Student: The target is the protein GrpE from Bacteroidota, which helps Hsp70 chaperones exchange their nucleotide. The site is a puzzle: helices offer greasy side chains such as M81, L85, F92, I115 and L119, but acids (D91, E98, D102, D107) and lysines sit among them. A binder has to cover the grease without leaving the charges unanswered. Here are the sequences, each numbered from its first residue.
Target, GrpE: MSKHKDQEENELIEENNNQENSVKESESTENMSDNKQELTPEEKLAQEKDKFIRLFAEFDNYKKRTTKERLDQIKYSNKDMVEALLPVLDDFDRAIKELEKDDKSADALEGIKLIYNKLFNTLKEKGVSIIEVNPGDDFNIDLHEAITQIPAPDQNLKDKIVDVVQQGYLLHDKVIRYAKVVVGK
Starting binder, 67 residues: GKEKQIEILERFIPVFKRNKVYFEEQAEIAKKELGNEVKTENYLFFAKLMAEIYDDAIKVLEKVLAQ

The predicted pose of the binder on its target:
């Protein structure tokens, strides 16, 4: 039943016509490859190297194109530039939150906060603001994105915001990223 | 304590270093792509600013770690 599966690569080669590449055609000749093929082991290796090189180049071109697209958007849009910088704000927010958990990190925390404030003040001059969200606030579909609902820890938080998972931002009057929140139910 | 501080700093320093390099590379790409024209001076300025921001943050964290 399975013995007919060799046909995909067992195609007889025009084996007699291998030339410059010192090819040993074929399947039934070389013990080195144990294969009956139109291509020599060196030719198969070259084909596999070519496939790898092409796959690597395709991946590299995808990365370059994606990076270029972001650069072009940033060049021509304050909105796109600010959106590309939001992960930087998130990195500092995470670092600040982690440093706040450790009393011995007060000097690092102070230094990082000063740098964060410098960055954020520059963005504020460009019109960026934080979507202010506190526990107990009403969910507002224009400003917030509910990522999940949990049983309210307090009846006062039923149908209200319980927690902020990711900060949201405005550029002037437009939301550039919704605040990601947890809503009580 | 001190061990928790070291753990936190050693986690964030590599991230900040990678991001610094990323923005340095973006600034170099933008400079090459734009030639000498400063039509997108704003983008080049921000890429350099971000690299400096991360460099400053790295220096703060490494100074504390060396104590």
């Amino acid at each position: 039943m399975s013995k007919h599966k060799d046909q995909e690569e067992n195609e007889l080669i025009e084996e007699n016509n291998n030339q410059e590449n010192s090819v040993k055609e074929s399947e039934s000749t070389e013990n080195m490859s144990d294969n009956k093929q139109e291509l020599t082991p060196e030719e198969k290796l070259a084909q596999e190297k070519d496939k790898f090189i092409r796959l690597f180049a395709e991946f590299d071109n995808y990365k370059k194109r994606t990076t270029k697209e972001r650069l072009d958007q940033i060049k021509y849009s304050n909105k796109d530039m600010v959106e590309a910088l939001l992960p930087v704000l998130d990195d500092f927010d995470r670092a600040i939150k982690e440093l706040e958990k450790d009393d011995k990190s007060a000097d690092a925390l102070e230094g990082i906060k000063l740098i964060y404030n410098k960055l954020f003040n520059t963005l504020k001059e460009k019109g960026v603001s934080i979507i202010e969200v506190n526990p107990g606030d009403d969910f507002n579909i224009d400003l917030h994105e509910a990522i999940t609902q949990i049983p309210a820890p307090d009846q006062n938080l039923k149908d209200k915001i319980v927690d902020v998972v990711q900060q949201g931002y405005l550029l002037h009057d437009k939301v550039i990223r919704y605040a990601k929140v947890v809503v009580g139910k | 304590g001190k061990e928790k501080q070291i753990e936190i700093l050693e986690r964030f320093i590599p991230v900040f270093k990678r991001n610094k390099v990323y923005f340095e590379e973006q600034a170099e790409i933008a400079k090459k792509e734009l030639g000498n024209e400063v039509k997108t001076e704003n983008y080049l300025f921000f890429a350099k600013l971000m690299a400096e921001i991360y460099d400053d943050a790295i220096k703060v964290l490494e100074k504390v770690l060396a104590q």

Tutor: Keep one caution in mind: nobody has made or tested any of these proteins, so the structures and the binding effects alike are computed predictions. The starting binder is our first reference, and it lays two helices on the target. Helix 1 runs along the charged side, where R11 pairs with target E98. Helix 2 supplies much of the greasy contact.

Student: The first step is F46→I, in helix 2. What happens?

Tutor: The swap is disfavored by the calculation, so the reference stays. In the reference, F46 lies against target M81, L85 and K126. With isoleucine, the model settles on no reliable placement, so new contacts can't be read. A likely reason is that isoleucine is smaller and lacks the flat aromatic ring that covers this patch.

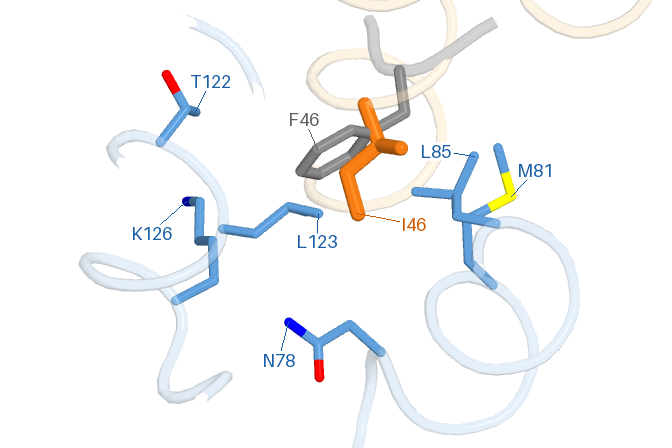
Close-up of F46→I, with the old side chain in gray, the new one in orange and target residues N78, M81, L85, T122, L123 and K126 in blue. These views use one predicted model apiece and draw its polar contacts as dashes; the text goes by what most predictions agree on, which may be fewer bonds.

Student: Next is a double swap, F12→M/L61→I, with one change in each helix.

Tutor: The pair is expected to reduce affinity, and neither change is kept. F12 covers target R94, A95 and E98, while L61 touches I112. Neither replacement is placed with confidence. Methionine gives up an aromatic ring and isoleucine only reshapes a greasy side chain, but the two were swapped together, so the blame can't be divided.

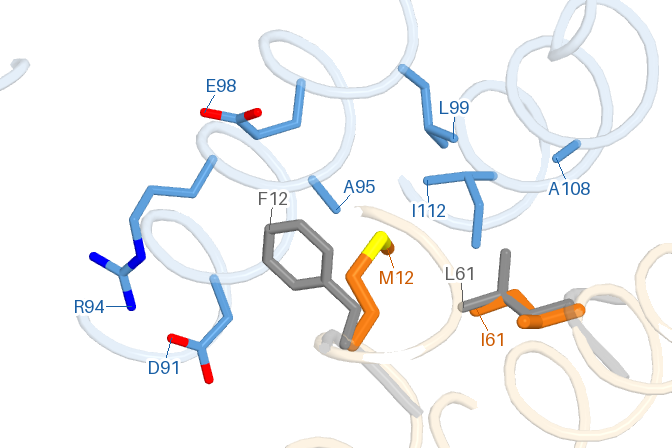
Close-up of F12→M/L61→I laid onto the earlier design's pose, with target residues D91, R94, A95, E98, L99, A108 and I112.

Student: Then A57→G, in helix 2. It removes just one methyl group.

Tutor: Even so, the modelled interface deteriorates, and A57 remains. That methyl group rests on target F92. Glycine has no side chain to offer there, and it also tends to loosen helices; either could contribute. The glycine version has no dependable pose to decide between them.

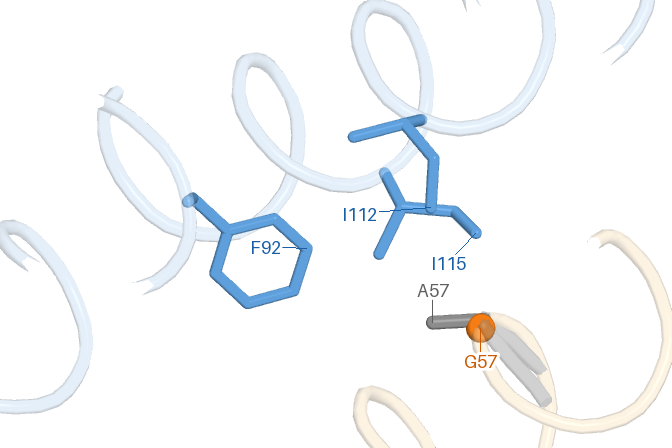
Close-up of A57→G, with target residues F92, I112 and I115.

Student: I53→T is next, also in helix 2, a polar group in place of a greasy one.

Tutor: This one is strongly favored by the calculation, and T53 enters the reference. That is surprising from the contacts at 53 alone: I53 touches target F92, I115, K118 and L119, and T53 keeps only F92 and L119. Elsewhere, F46 gains N78 and L123, and L49 gains L119. Perhaps the smaller threonine lets its neighbors settle closer, but the contacts don't prove it.

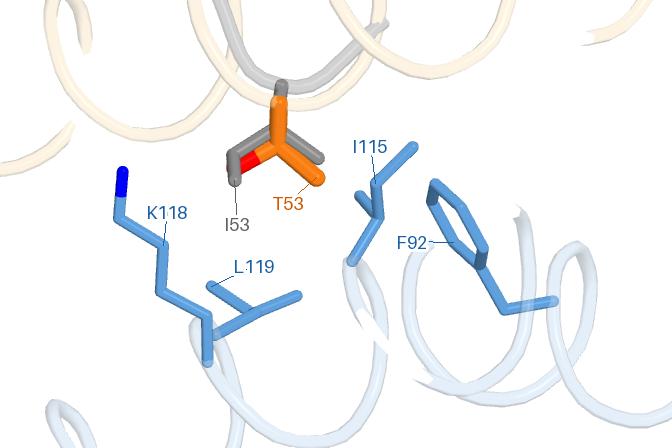
Close-up of I53→T, with target residues F92, I115, K118 and L119.

Student: With T53 in place, the next step is Q5→I, near the start of helix 1.

Tutor: By the model, this variant is far less likely to bind, so Q5 stays. The Q5 side chain hydrogen-bonds to the backbone of target K104. I5 still lies against K104 and S105, but it can't make that bond, and K4 loses its contact with D102. The likely lesson is that a polar loop rewards a polar partner more than a greasy one.

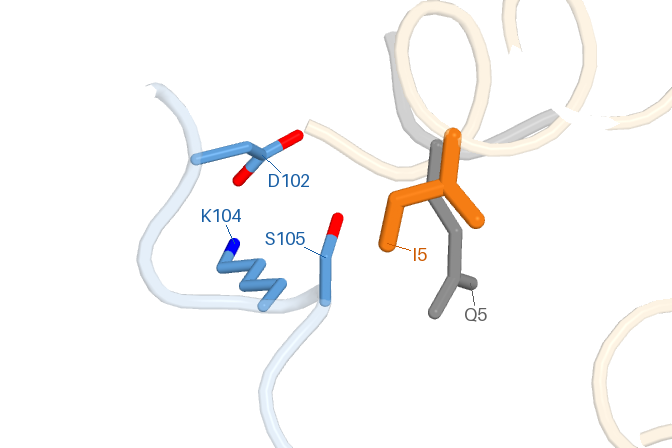
Close-up of Q5→I, with target residues D102, K104 and S105.

Student: And D56→T, in helix 2?

Tutor: The modelled interface deteriorates sharply, and the reference keeps D56. Yet both side chains do the same visible job, resting on target I115. The swap removes a negative charge, but the listed contacts show no partner for it, so they leave the size of the loss unexplained.

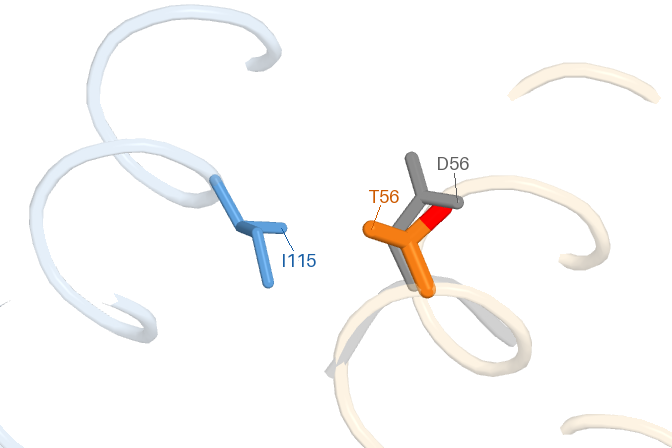
Close-up of D56→T, with the old binder laid onto the new pose and target residue I115.

Student: Now F12→M returns with a new partner, as F12→M/F46→H.

Tutor: The pair is strongly disfavored by the calculation, and both phenylalanines stay. M12 keeps only A95 of the target residues F12 covers. H46 keeps only M81, where F46 now reaches N78, M81, L85 and L123. N42 gains a hydrogen bond to S77, but G1, K4 and I8 lose contacts with D102 or L99. Histidine is aromatic but more polar than phenylalanine, which probably suits this greasy patch poorly, though the pair doesn't show how much each swap costs.

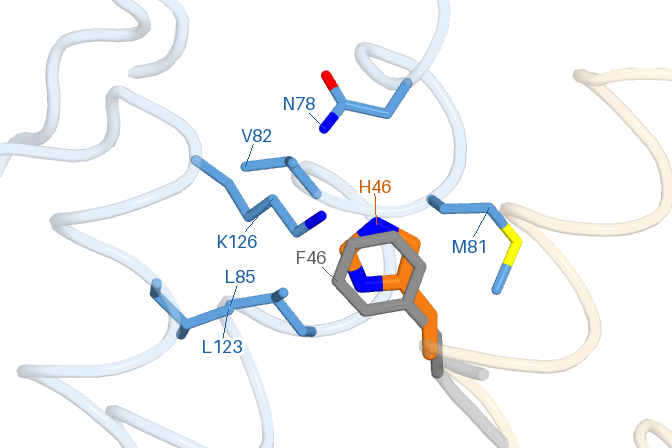
Close-up of F46→H, from the step F12→M/F46→H, with target residues N78, M81, V82, L85, L123 and K126.

Student: F12→M comes up once more, this time as F12→M/A57→Q.

Tutor: A large drop in affinity is expected, and the reference is unchanged. Neither new side chain finds a trustworthy position. Glutamine is much bulkier than alanine and polar, so it may fit badly against target F92, but F12→M is again in the mix.

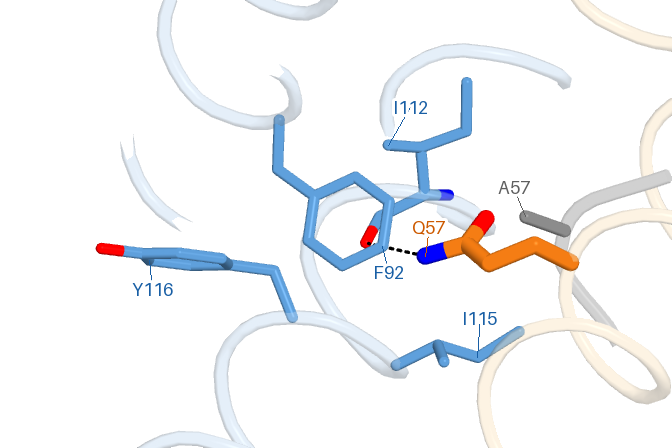
Close-up of A57→Q, from the step F12→M/A57→Q, with target residues F92, I112, I115 and Y116.

Student: What about L49→A/M50→T, two neighbors in helix 2?

Tutor: The model finds this variant much less likely to bind, so L49 and M50 remain. L49 covers target L119 and T122, and A49 holds no lasting contact. M50 touches L85, V88 and L119; T50 keeps the first two and loses L119. F46 picks up K126, which evidently doesn't compensate. Both swaps shrink greasy side chains, so lost coverage around L119 is a reasonable inference for the pair.

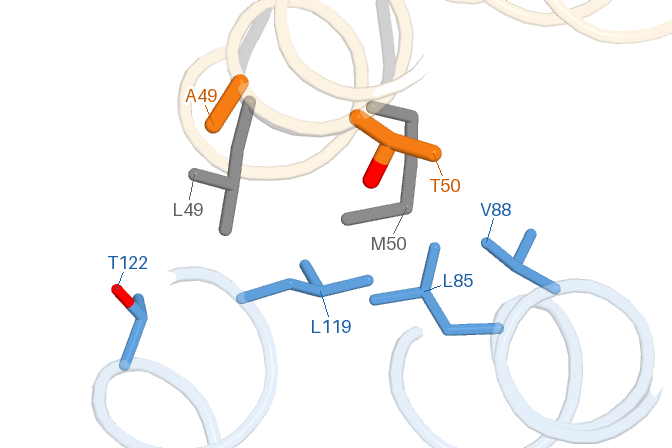
Close-up of L49→A/M50→T, with target residues L85, V88, L119 and T122.

Student: Next, Y43→A, near the start of helix 2. That removes a whole aromatic ring.

Tutor: It makes next to no difference to the predicted binding, and Y43 is retained. In the reference, Y43 rests on target M81 alone, and A43 only grazes it. The ring probably adds little here because it has so little to cover.

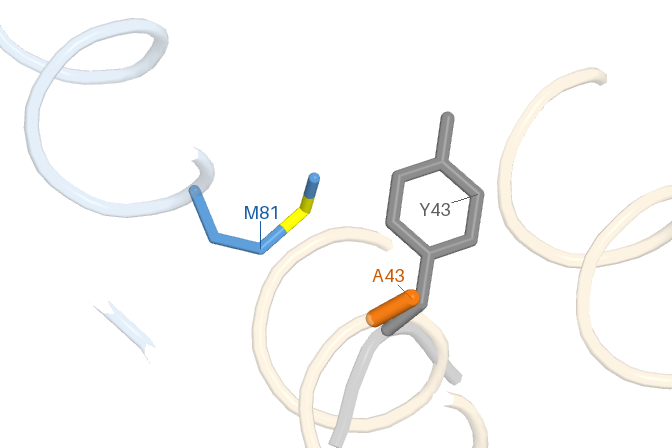
Close-up of Y43→A, with target residue M81.

Student: Back in helix 1, the step is L9→V/F16→H.

Tutor: The modelled interface gets much worse, and neither swap is carried forward. Both original side chains have only marginal contact, L9 with target L99 and A108, F16 with D91 and A95. The replacements have no firm placement. Such light contacts don't account for so large a loss, and the pair can't be separated.

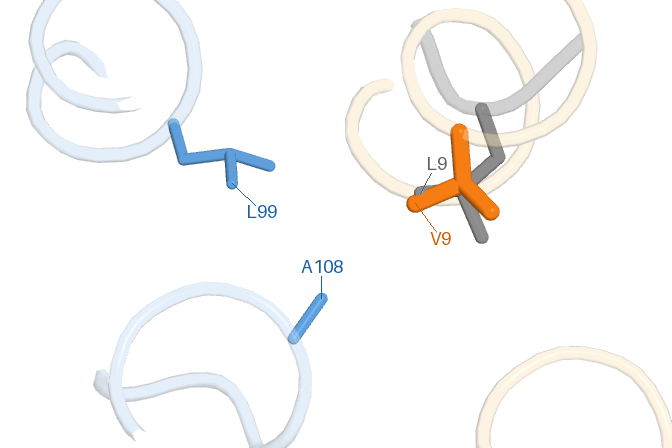
Close-up of L9→V, from the step L9→V/F16→H, with target residues L99 and A108.

Student: Then L34→A/V64→N, one swap in the loop between the helices and one near the end of helix 2.

Tutor: The pair is expected to enhance affinity, and A34 and N64 both join T53 in the reference. Position 34 has no steady target contact before or after. N64 keeps V64's contacts with D107 and A108, and its side chain adds a hydrogen bond to the backbone of A108. Q5, F16 and F46 also gain contacts, with S105, F92 and K126. The new bond is a plausible source of the gain, but L34→A hasn't been tried alone.

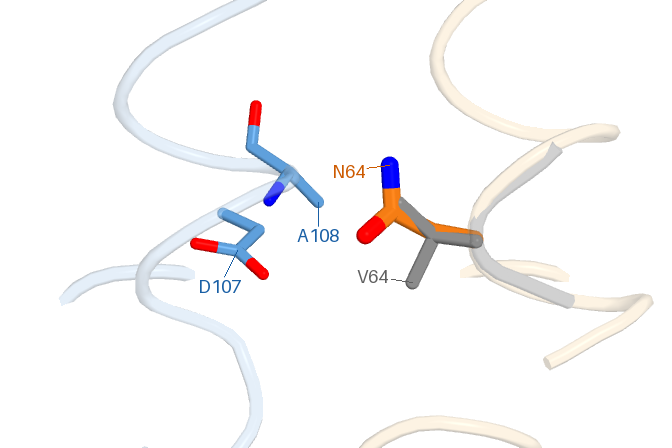
Close-up of V64→N, from the step L34→A/V64→N, with target residues D107 and A108.

Student: From that new reference, K2→R/K4→R swaps two lysines of helix 1 for arginines.

Tutor: The calculation calls it about even, so the lysines stay. R2 grazes target K104 just as K2 does. R4 keeps D102 and adds a salt bridge with E98, while Q5 loses S105. Positive charge is preserved at both positions, and E98 already has R11 as a partner, so the extra bridge may be largely redundant.

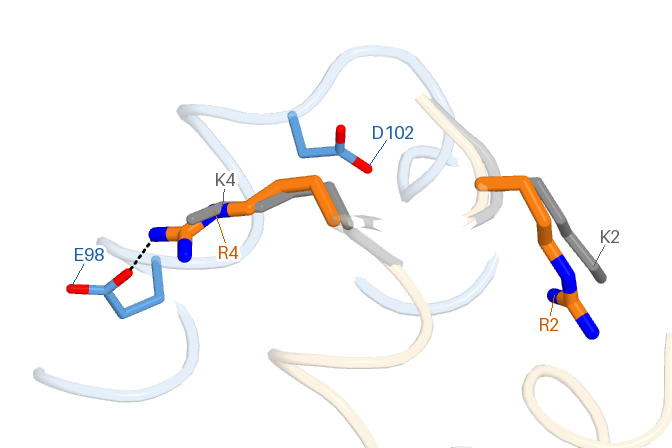
Close-up of K2→R/K4→R, with target residues E98 and D102.

Student: V60→Y, in helix 2, offers a bigger side chain with a polar end.

Tutor: It is strongly disfavored by the calculation, and V60 stays. V60 nestles against target G111, I112 and I115. Y60 gains a hydrogen bond to the backbone of D107 and touches D107 and A108, but loses both isoleucines. Q5 also loses its bond to K104's backbone. Tyrosine is probably too large to keep the compact greasy contact that valine makes.

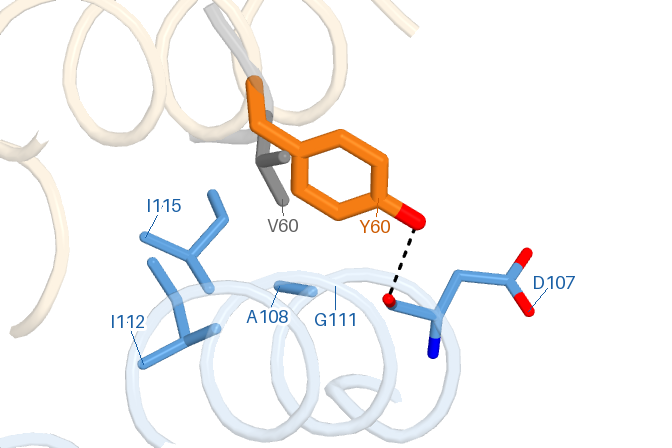
Close-up of V60→Y, with target residues D107, A108, G111, I112 and I115.

Student: And L9→W/F45→D, with one swap in each helix?

Tutor: Affinity is expected to fall steeply, and the reference holds. L9 only brushes target L99 and A108, whereas F45 covers T122 and K126. Neither new side chain is placed reliably. An acid might seem a good match for K126, but aspartate is small and charged and can't replace the phenylalanine's greasy cover. L9→W may share the blame.

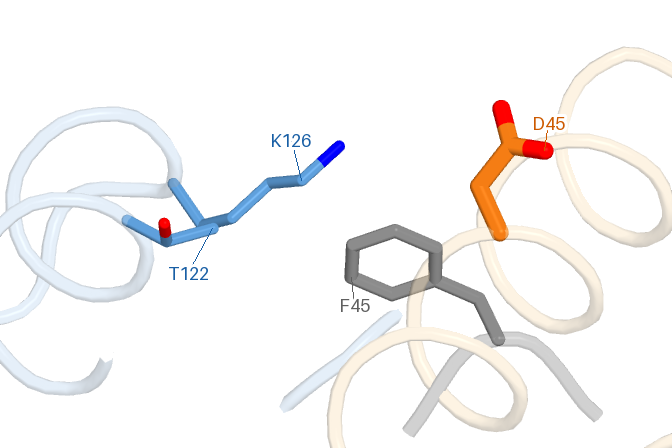
Close-up of F45→D, from the step L9→W/F45→D, with target residues T122 and K126.

Student: So which design ends up best?

Tutor: The one carrying L34→A, I53→T and V64→N, which is predicted to bind far better than the starting binder.
Final binder: GKEKQIEILERFIPVFKRNKVYFEEQAEIAKKEAGNEVKTENYLFFAKLMAETYDDAIKVLEKNLAQ

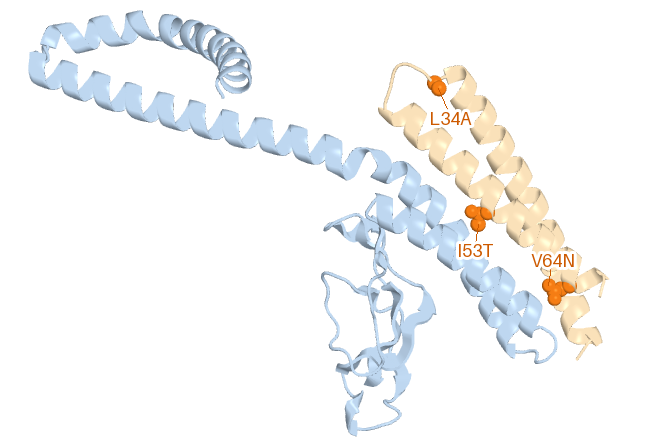
The whole final complex, with the target in pale blue, the binder in pale orange and the side chains that differ from the start as orange spheres.

Student: What does this target want from a binder, then?

Tutor: The predictions favor a greasy core on helix 2. Position 46 wants phenylalanine, since isoleucine alone scores worse and histidine does too, though alongside F12→M. L49 and M50 look best left large and greasy, on evidence from a joint swap. V60 should stay compact. A57 seems to want exactly alanine: glycine is worse, and glutamine fails in a pair. Yet grease isn't wanted everywhere, because threonine beats isoleucine at 53.

Around the rim, polar groups pay when they meet the target's backbone: Q5 at K104, and probably N64 at A108. R11 answers E98, and positions 2 and 4 accept either lysine or arginine. Keep D56, even though its contacts don't say why. F12→M fails in every pair tried, so F12 is the safer choice, as are L9, F16 and F45, with the same doubt about shared blame. Position 43 is tolerant. Above all, avoid trimming the greasy core, putting polar or charged groups into it, or trading Q5's hydrogen bond for grease.